An antibody Fv against an Fe-S oxidoreductase

The site on this Fe-S oxidoreductase from the TACK group poses a problem of mixed chemistry. Arginines and acidic residues lie among isoleucine, leucine and phenylalanine side chains, spread over helices and loops. A binder must cover nonpolar surface while compensating polar groups for the water they lose.

The target sequence is MVRGFKYPVDVRFKCVRCALCCRDTASKVRRILLLPEEVGRLSRITGLKPEEFAEPVDGPYPYTHELKKVDGGCIFLRGNECTIYPFRPLVCRFYPFTLRVRGDEYVFEYTDECPGIGRGQVLGRRFYEELFKMFQKWKRLREGW

The starting Fv is VH: QVQLQESGPGLVKPSETLSLTCTVSGFSVSEGILHWVRQAPGKGLEWLGVILGDGDTRYNTPFTSRLTISVDTSKNQFSLKLSSVTAADTAVYYCAREPAGSFLHWGQGTLVTVSS VL: EIVLTQSPDFQSVTPKEKVTITCRASQSVGSSLHWYQQKPDQSPKLLIKHASTLRSGIPSRFSGSGSGTDFTLTINSLEAEDAATYYCQQESDYPITFGQGTKLEIK

A model of the two together, with the target as the first chain:
Amino acid sequence: MVRGFKYPVDVRFKCVRCALCCRDTASKVRRILLLPEEVGRLSRITGLKPEEFAEPVDGPYPYTHELKKVDGGCIFLRGNECTIYPFRPLVCRFYPFTLRVRGDEYVFEYTDECPGIGRGQVLGRRFYEELFKMFQKWKRLREGW
Amino acid sequence: QVQLQESGPGLVKPSETLSLTCTVSGFSVSEGILHWVRQAPGKGLEWLGVILGDGDTRYNTPFTSRLTISVDTSKNQFSLKLSSVTAADTAVYYCAREPAGSFLHWGQGTLVTVSS
Amino acid sequence: EIVLTQSPDFQSVTPKEKVTITCRASQSVGSSLHWYQQKPDQSPKLLIKHASTLRSGIPSRFSGSGSGTDFTLTINSLEAEDAATYYCQQESDYPITFGQGTKLEIK
Repeated sequence: MVRGFKYPVDVRFKCVRCALCCRDTASKVRRILLLPEEVGRLSRITGLKPEEFAEPVDGPYPYTHELKKVDGGCIFLRGNECTIYPFRPLVCRFYPFTLRVRGDEYVFEYTDECPGIGRGQVLGRRFYEELFKMFQKWKRLREGW
Repeated sequence: QVQLQESGPGLVKPSETLSLTCTVSGFSVSEGILHWVRQAPGKGLEWLGVILGDGDTRYNTPFTSRLTISVDTSKNQFSLKLSSVTAADTAVYYCAREPAGSFLHWGQGTLVTVSS
Repeated sequence: EIVLTQSPDFQSVTPKEKVTITCRASQSVGSSLHWYQQKPDQSPKLLIKHASTLRSGIPSRFSGSGSGTDFTLTINSLEAEDAATYYCQQESDYPITFGQGTKLEIK
């Protein structure tokens, strides 16, 4: 059973609202993956059927869908602002960070694709603890299967 | 069965505050992307602003000093207050729900006349 | 602010004819442009979203095309019930803006 987490020390990050994480780039096709619960929530928020904003995918587990795009950007993007910001999917809340299992621990990693990396204050343990709590809440719900 | 319905006084005196409420059913205002749009008689549509369920707002530039959009989650309502009104604020006022950039659900509209 | 200019402002048309309404944006909106129909004393009704996607339940005689700055709403074989005012709307950036409207009447 995996416990605790490690995180990179001395990493600075502040979102600069460039919307890079929401768009295709010259080198990357953006995929914003959705949990089943997130598909249901976004459907209620927007009043759309799931097929109007998302496409089914064959994983990776636990994801079941990915957001549709308009002009190479997330369907919910307006300018450089997310119109569903308070309701962002988990992957969007984590970006530019990801959580990987290494041995019996979780390890936070990040992509330097995001221009917000290197900006702002050095992130302390509390920042990563908040992300880890989101992950644990989701994991606890799924483990009740 | 999403429905939106505007309510409020049809007549407001100049310099006073126009106050409208949109009652929502079929979804929670705390989970909606909700707009106010108006249309002066014989004129086109004008976007006023948007509120997210958590209270974050964006207003059209001419209204930033006069407009407040807010939610009341206990009544499943969101509202518009427009201060210091003039005859130019006479319009039919619509509340609307946005999915992904377009306005799919609209209230039926309410005419507000600004007159002495 | 992105200004949307529709053409024409008004058109009197014969049933069964093809009608074309244009919307030109002052800067690119990509395909973040939507079309509405409004009949007298009614709220607007969404017809087309994202330039060309027909809303479920809208008759197939309606179509949209364009991207960037130049957009077209087409009504193939106009029917009497299509007499209305038509608006384009962009949401590419704040503030959200509408075109000035195109009024269609039946001869």

HC and LC mark the binder's heavy and light chains, each numbered sequentially, and residues without a chain label belong to the target. All structures and effects on binding described here come from computation rather than experiment.

In the starting model, which is the first running best, HC Arg97 hydrogen-bonds to the helical backbone at Arg44 and Ile45, while HC Pro99 and HC Ala100 cover Thr46, Leu48, Ile75 and Phe76. HC Glu98, LC Glu91 and LC Tyr94 gather around Arg78.

In the LC Ser92→Gly + LC Tyr94→Ala variant, predicted recognition of the target is far poorer than in the running best. In CDR-L3, the serine makes a backbone-to-backbone hydrogen bond with Gly79, and the tyrosine hydrogen-bonds to Arg78 while lying against it and Glu81. The variant cannot be placed reliably. Alanine removes the ring and its hydroxyl, and glycine may loosen the loop, but their effects cannot be separated.

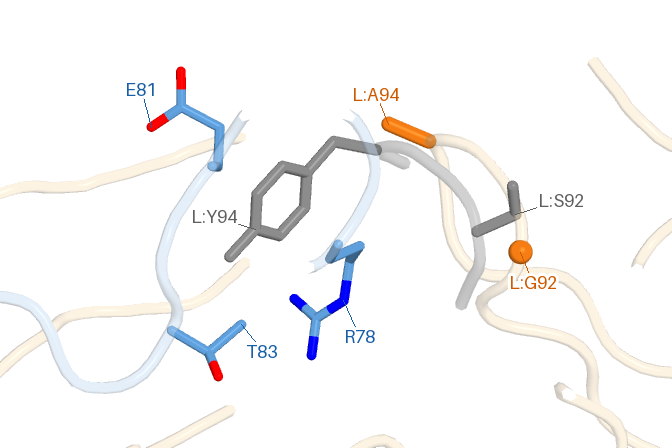
LC Ser92→Gly + LC Tyr94→Ala near Arg78, Glu81 and Thr83, with old side chains gray, new ones orange and target residues blue. Throughout, dashed lines are the polar contacts of just the one model drawn; the text counts only contacts that most of the models share.

HC Asp54→Tyr + HC Arg97→Glu pushes predicted binding sharply downward. The CDR-H2 aspartate rests against Pro86 and the CDR-H3 arginine bonds to the helix, whereas the variant has no dependable binding mode. Glutamate cannot donate hydrogen bonds to backbone carbonyls, a plausible cause, although the bulky tyrosine may contribute.

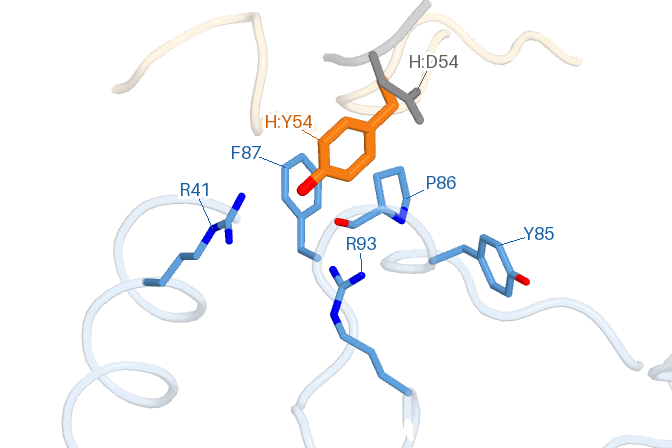
HC Asp54→Tyr, overlaid on the earlier pose, near Tyr85, Pro86 and Phe87.

With HC Arg97→Ser applied, binding is expected to be greatly reduced. The model no longer settles on a convincing complex, and here a single mutation is responsible. Serine is uncharged and probably too short to reach the backbone of Arg44 and Ile45 as arginine does.

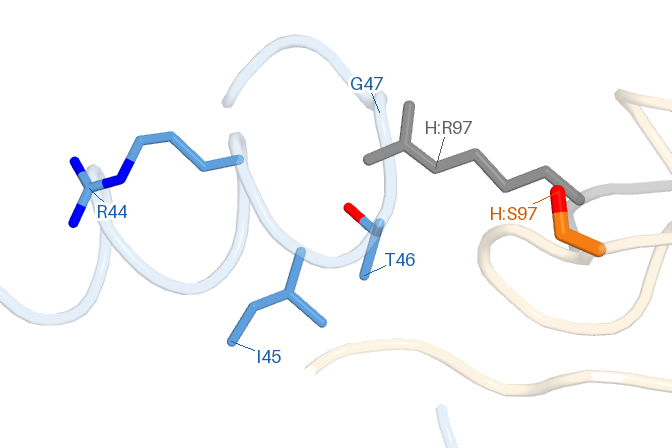
HC Arg97→Ser beside Arg44, Ile45, Thr46 and Gly47.

For HC Arg97→Tyr, the computed consequence is that binding worsens. The arginine's backbone bonds give way to an uncertain placement, though the penalty is smaller than with serine. Tyrosine may fill some of the vacated space, but one neutral hydroxyl seems a poor substitute for a charged guanidinium group with several donors.

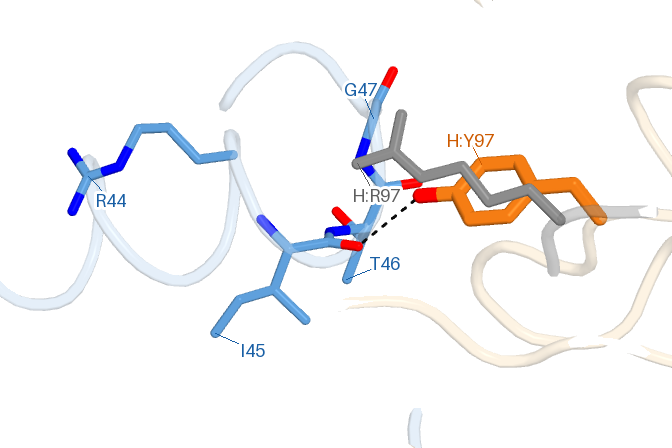
HC Arg97→Tyr beside the target segment from Arg44 to Gly47.

The predicted result for LC Gly30→Pro is a loss of binding. This CDR-L1 glycine only grazes Asp71, and the proline variant yields no trustworthy contacts. Because the adjacent LC Ser31 hydrogen-bonds to Asp71, proline may act indirectly, by restricting the backbone that positions that serine.

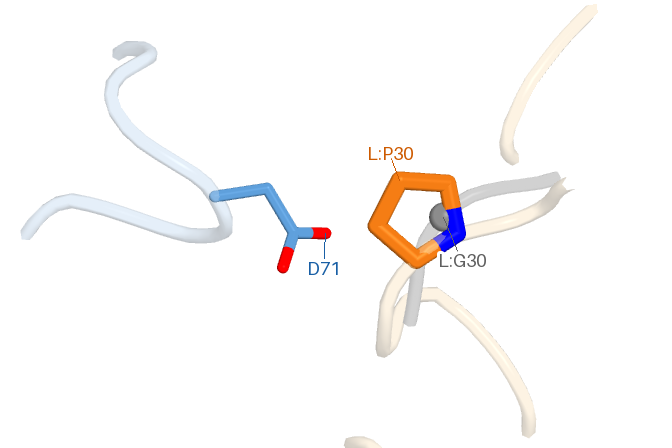
LC Gly30→Pro next to Asp71.

HC Arg97→Leu + HC Gly101→Glu is predicted to impair binding severely, and leaves the geometry of the complex unresolved. Leucine's side chain has no donor for the helix backbone. The glycine lightly brushes Arg78, so a glutamate there could in principle form a salt bridge, but it could also crowd the loop. Its own effect remains unknown.

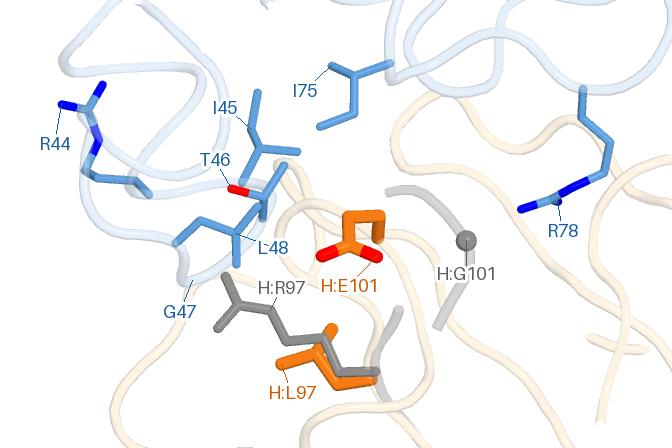
HC Arg97→Leu + HC Gly101→Glu, overlaid on the earlier pose, with Arg44 to Leu48, Ile75 and Arg78.

In the LC Tyr94→Trp variant, modelled recognition is about equal to that of the running best, which keeps its tyrosine. Tryptophan still lies against Arg78 but gives up the hydrogen bond to it and the contact with Glu81. This suggests that an aromatic face beside the arginine matters more than the hydroxyl, or that the larger ring offsets what is lost.

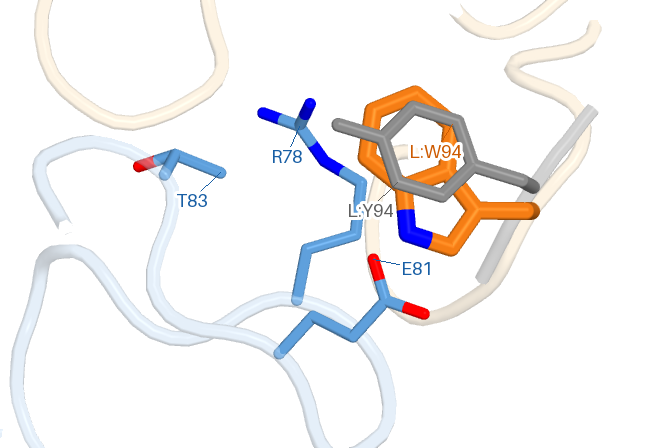
LC Tyr94→Trp with Arg78, Glu81 and Thr83.

HC Ser30→Met + HC Arg97→Asp drives computed binding far downward, with no credible placement on the target. The CDR-H1 serine has only a glancing contact with Phe87, while aspartate puts a short, negative side chain where arginine bonds to the helix. The other replacements of HC Arg97 make aspartate the likelier cause, though the methionine is not tested alone.

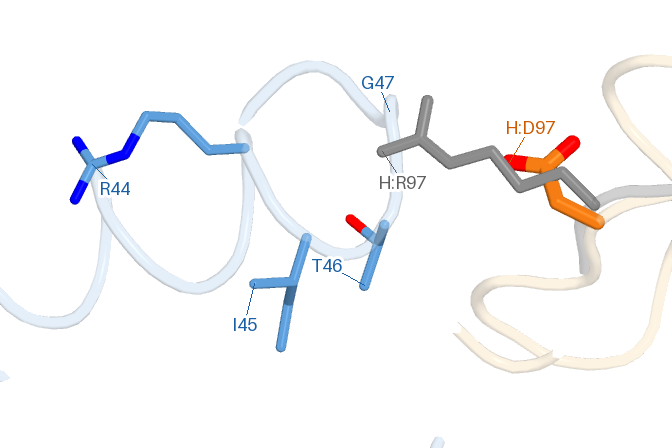
HC Arg97→Asp with Arg44, Ile45, Thr46 and Gly47.

With HC Ile33→Leu + LC Gly30→Tyr applied, predicted binding is much reduced. Beforehand, the CDR-H1 isoleucine sits against Thr83 and the glycine skims Asp71; afterwards, the contacts are too uncertain to read. Leucine changes the side chain's branching, and tyrosine, like proline, removes glycine's backbone freedom. Either or both could be responsible.

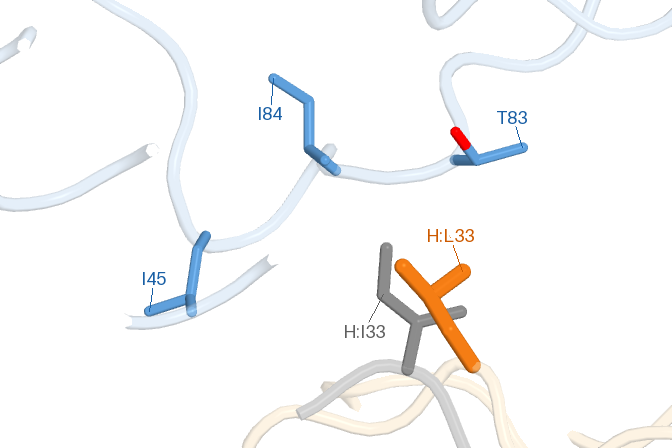
HC Ile33→Leu near Ile45, Thr83 and Ile84.

For LC Glu91→Ser, the modelled consequence is that binding improves, and this variant becomes the running best. Serine keeps the backbone hydrogen bond to Arg78 but surrenders the glutamate's salt bridge and packing, and LC Ile96 now meets Arg78. Elsewhere, a hydrogen bond from LC Ser31 to Asp71 and the contact of LC His50 with Val70 drop out. Since HC Glu98 already offers Arg78 a countercharge, a second carboxylate may cost more in desolvation and crowding than it returns.

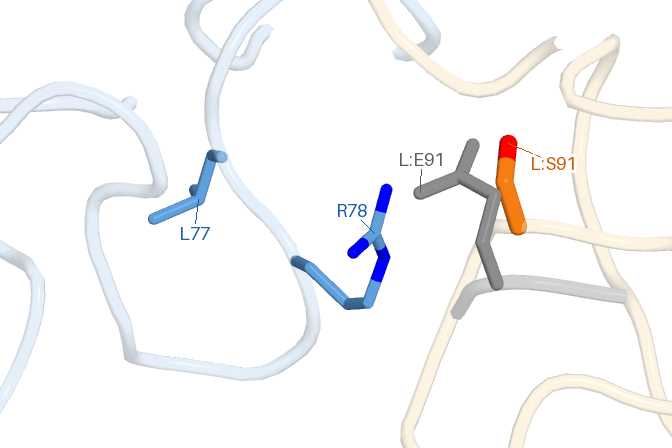
LC Glu91→Ser beside Leu77 and Arg78.

The prediction for HC Gly32→Arg, made with LC Ser91 in place, is a loss of binding. The CDR-H1 glycine is in marginal contact with Ile45, and the arginine finds no lasting partner on the target. Its bulk may disturb the loop, or its charge may be unwelcome near Arg41 and Arg44.

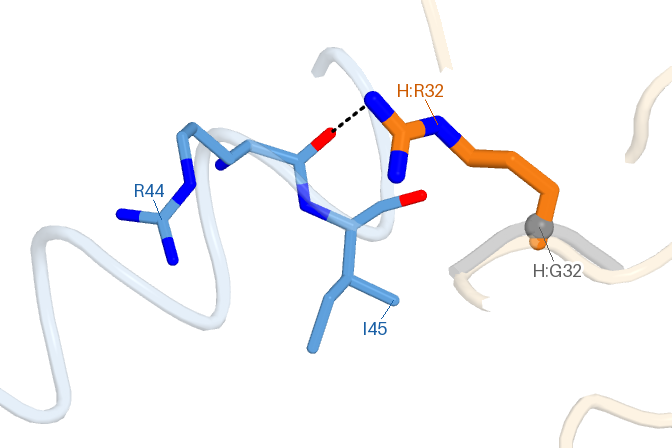
HC Gly32→Arg near Arg44 and Ile45.

HC Arg97→Ser, now on the LC Ser91 background, is again predicted to impair binding heavily. Without the arginine's bonds to the helix, no well-defined complex emerges. The altered surroundings of Arg78 apparently cannot make up for losing this anchor.

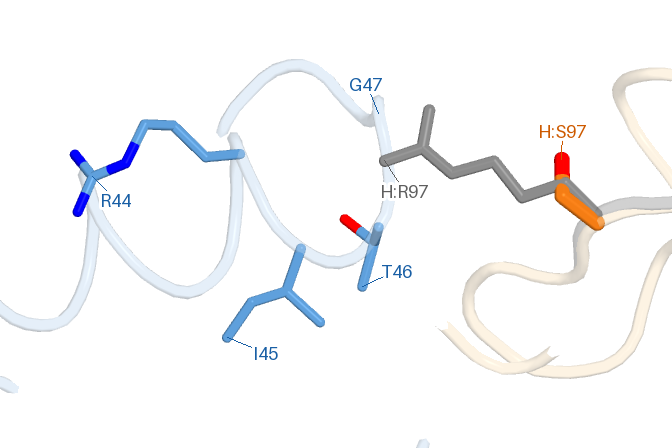
HC Arg97→Ser, overlaid on the earlier pose, beside Arg44 to Gly47.

In the HC Leu104→Ile variant, computed recognition roughly matches that of the running best, and the mutation is not retained. This CDR-H3 residue exchanges a faint contact with Gly47 for a faint one with Leu48, as might be expected of two isomers at the edge of an interface. The LC Ser31 bond to Asp71 and the LC His50 contact with Val70 return without evident benefit.

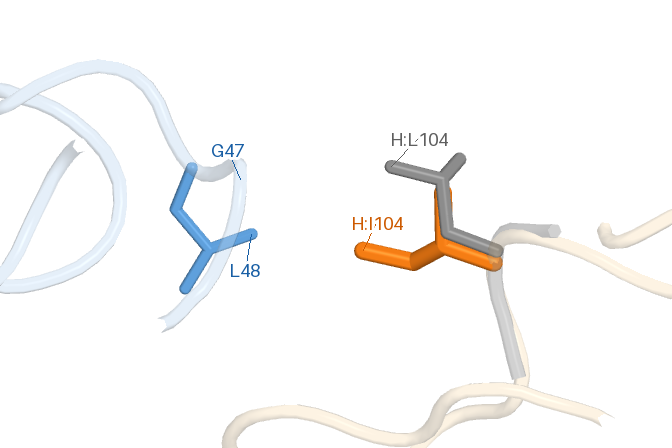
HC Leu104→Ile with Gly47 and Leu48.

HC Ser102→Phe + HC Leu104→Ile pushes predicted binding upward, and both mutations join the running best. The serine has no consistent contact, whereas phenylalanine lies against Leu48. The isoleucine skirts Thr46, Gly47 and Leu48, and LC Tyr94 picks up packing against Glu81. As the isoleucine alone makes little difference, the gain probably comes from the ring covering nonpolar Leu48, though the two mutations may cooperate.

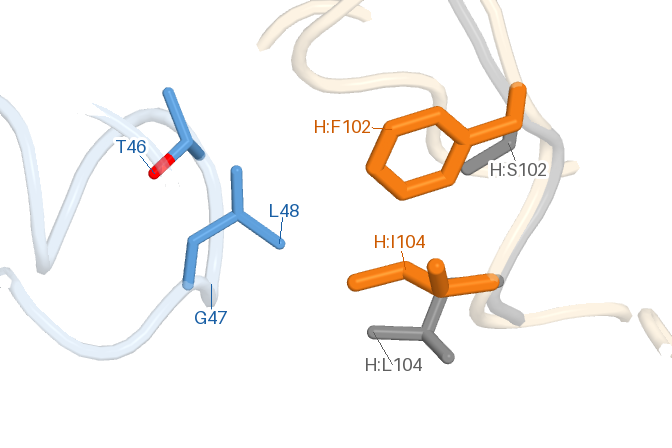
HC Ser102→Phe + HC Leu104→Ile with Thr46, Gly47 and Leu48.

With HC Pro99→Gly applied, predicted binding is greatly enhanced, and the mutation is kept. Proline presses against Thr46 and Leu48, while glycine only brushes these residues and Phe76. However, HC Ile104 now settles onto Gly47 and Leu48, and HC Arg97 loses its bond to Ile45 while keeping the one to Arg44. Removing the rigid ring may let CDR-H3 fit the surface better, although the contacts alone do not explain so large a gain.

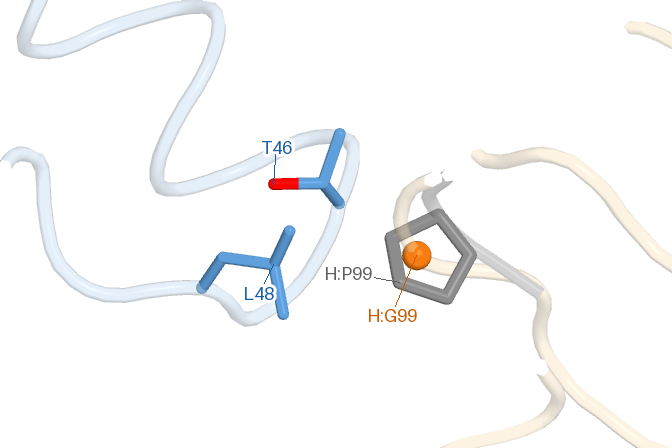
HC Pro99→Gly beside Thr46 and Leu48.

The best design overall carries LC Glu91→Ser + HC Pro99→Gly + HC Ser102→Phe + HC Leu104→Ile. Its interface is modelled with confidence, and it is predicted to bind far better than the starting Fv.

Its sequence is VH: QVQLQESGPGLVKPSETLSLTCTVSGFSVSEGILHWVRQAPGKGLEWLGVILGDGDTRYNTPFTSRLTISVDTSKNQFSLKLSSVTAADTAVYYCAREGAGFFIHWGQGTLVTVSS VL: EIVLTQSPDFQSVTPKEKVTITCRASQSVGSSLHWYQQKPDQSPKLLIKHASTLRSGIPSRFSGSGSGTDFTLTINSLEAEDAATYYCQQSSDYPITFGQGTKLEIK

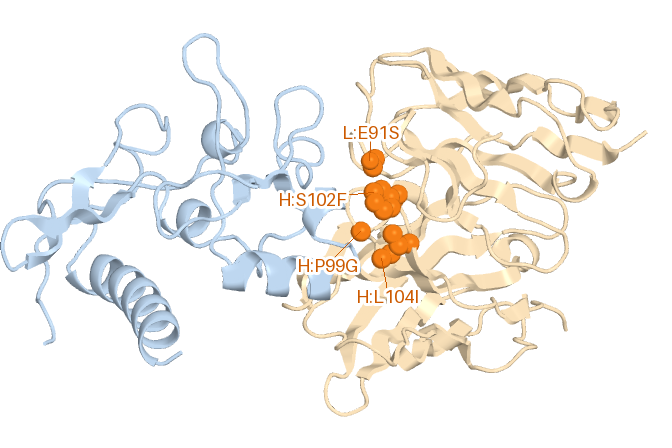
The final complex, with the target pale blue, the binder pale orange and the side chains that differ from the start as orange spheres.

Against this target, the predictions favor arginine at HC 97, a long, positive hydrogen-bond donor that reaches the backbone of Arg44. They also favor nonpolar cover for Leu48 from HC Phe102 and HC Ile104, together with glycine rather than proline at HC 99. Arg78 appears best served by one acidic partner, HC Glu98, with a small neutral residue at LC 91 and an aromatic ring at LC 94. The final model also places HC Ala100 on Ile75 and Phe76, and forms salt bridges from HC Glu31 to Arg41 and Arg44, HC Arg58 to Glu81 and LC Lys49 to Glu52, although no variant tests these.

The predictions argue against replacing HC Arg97, putting proline at LC 30 or putting arginine at HC 32. The last two suggest that a glycine with almost no target contact can still be worth keeping for the room and flexibility it gives its loop.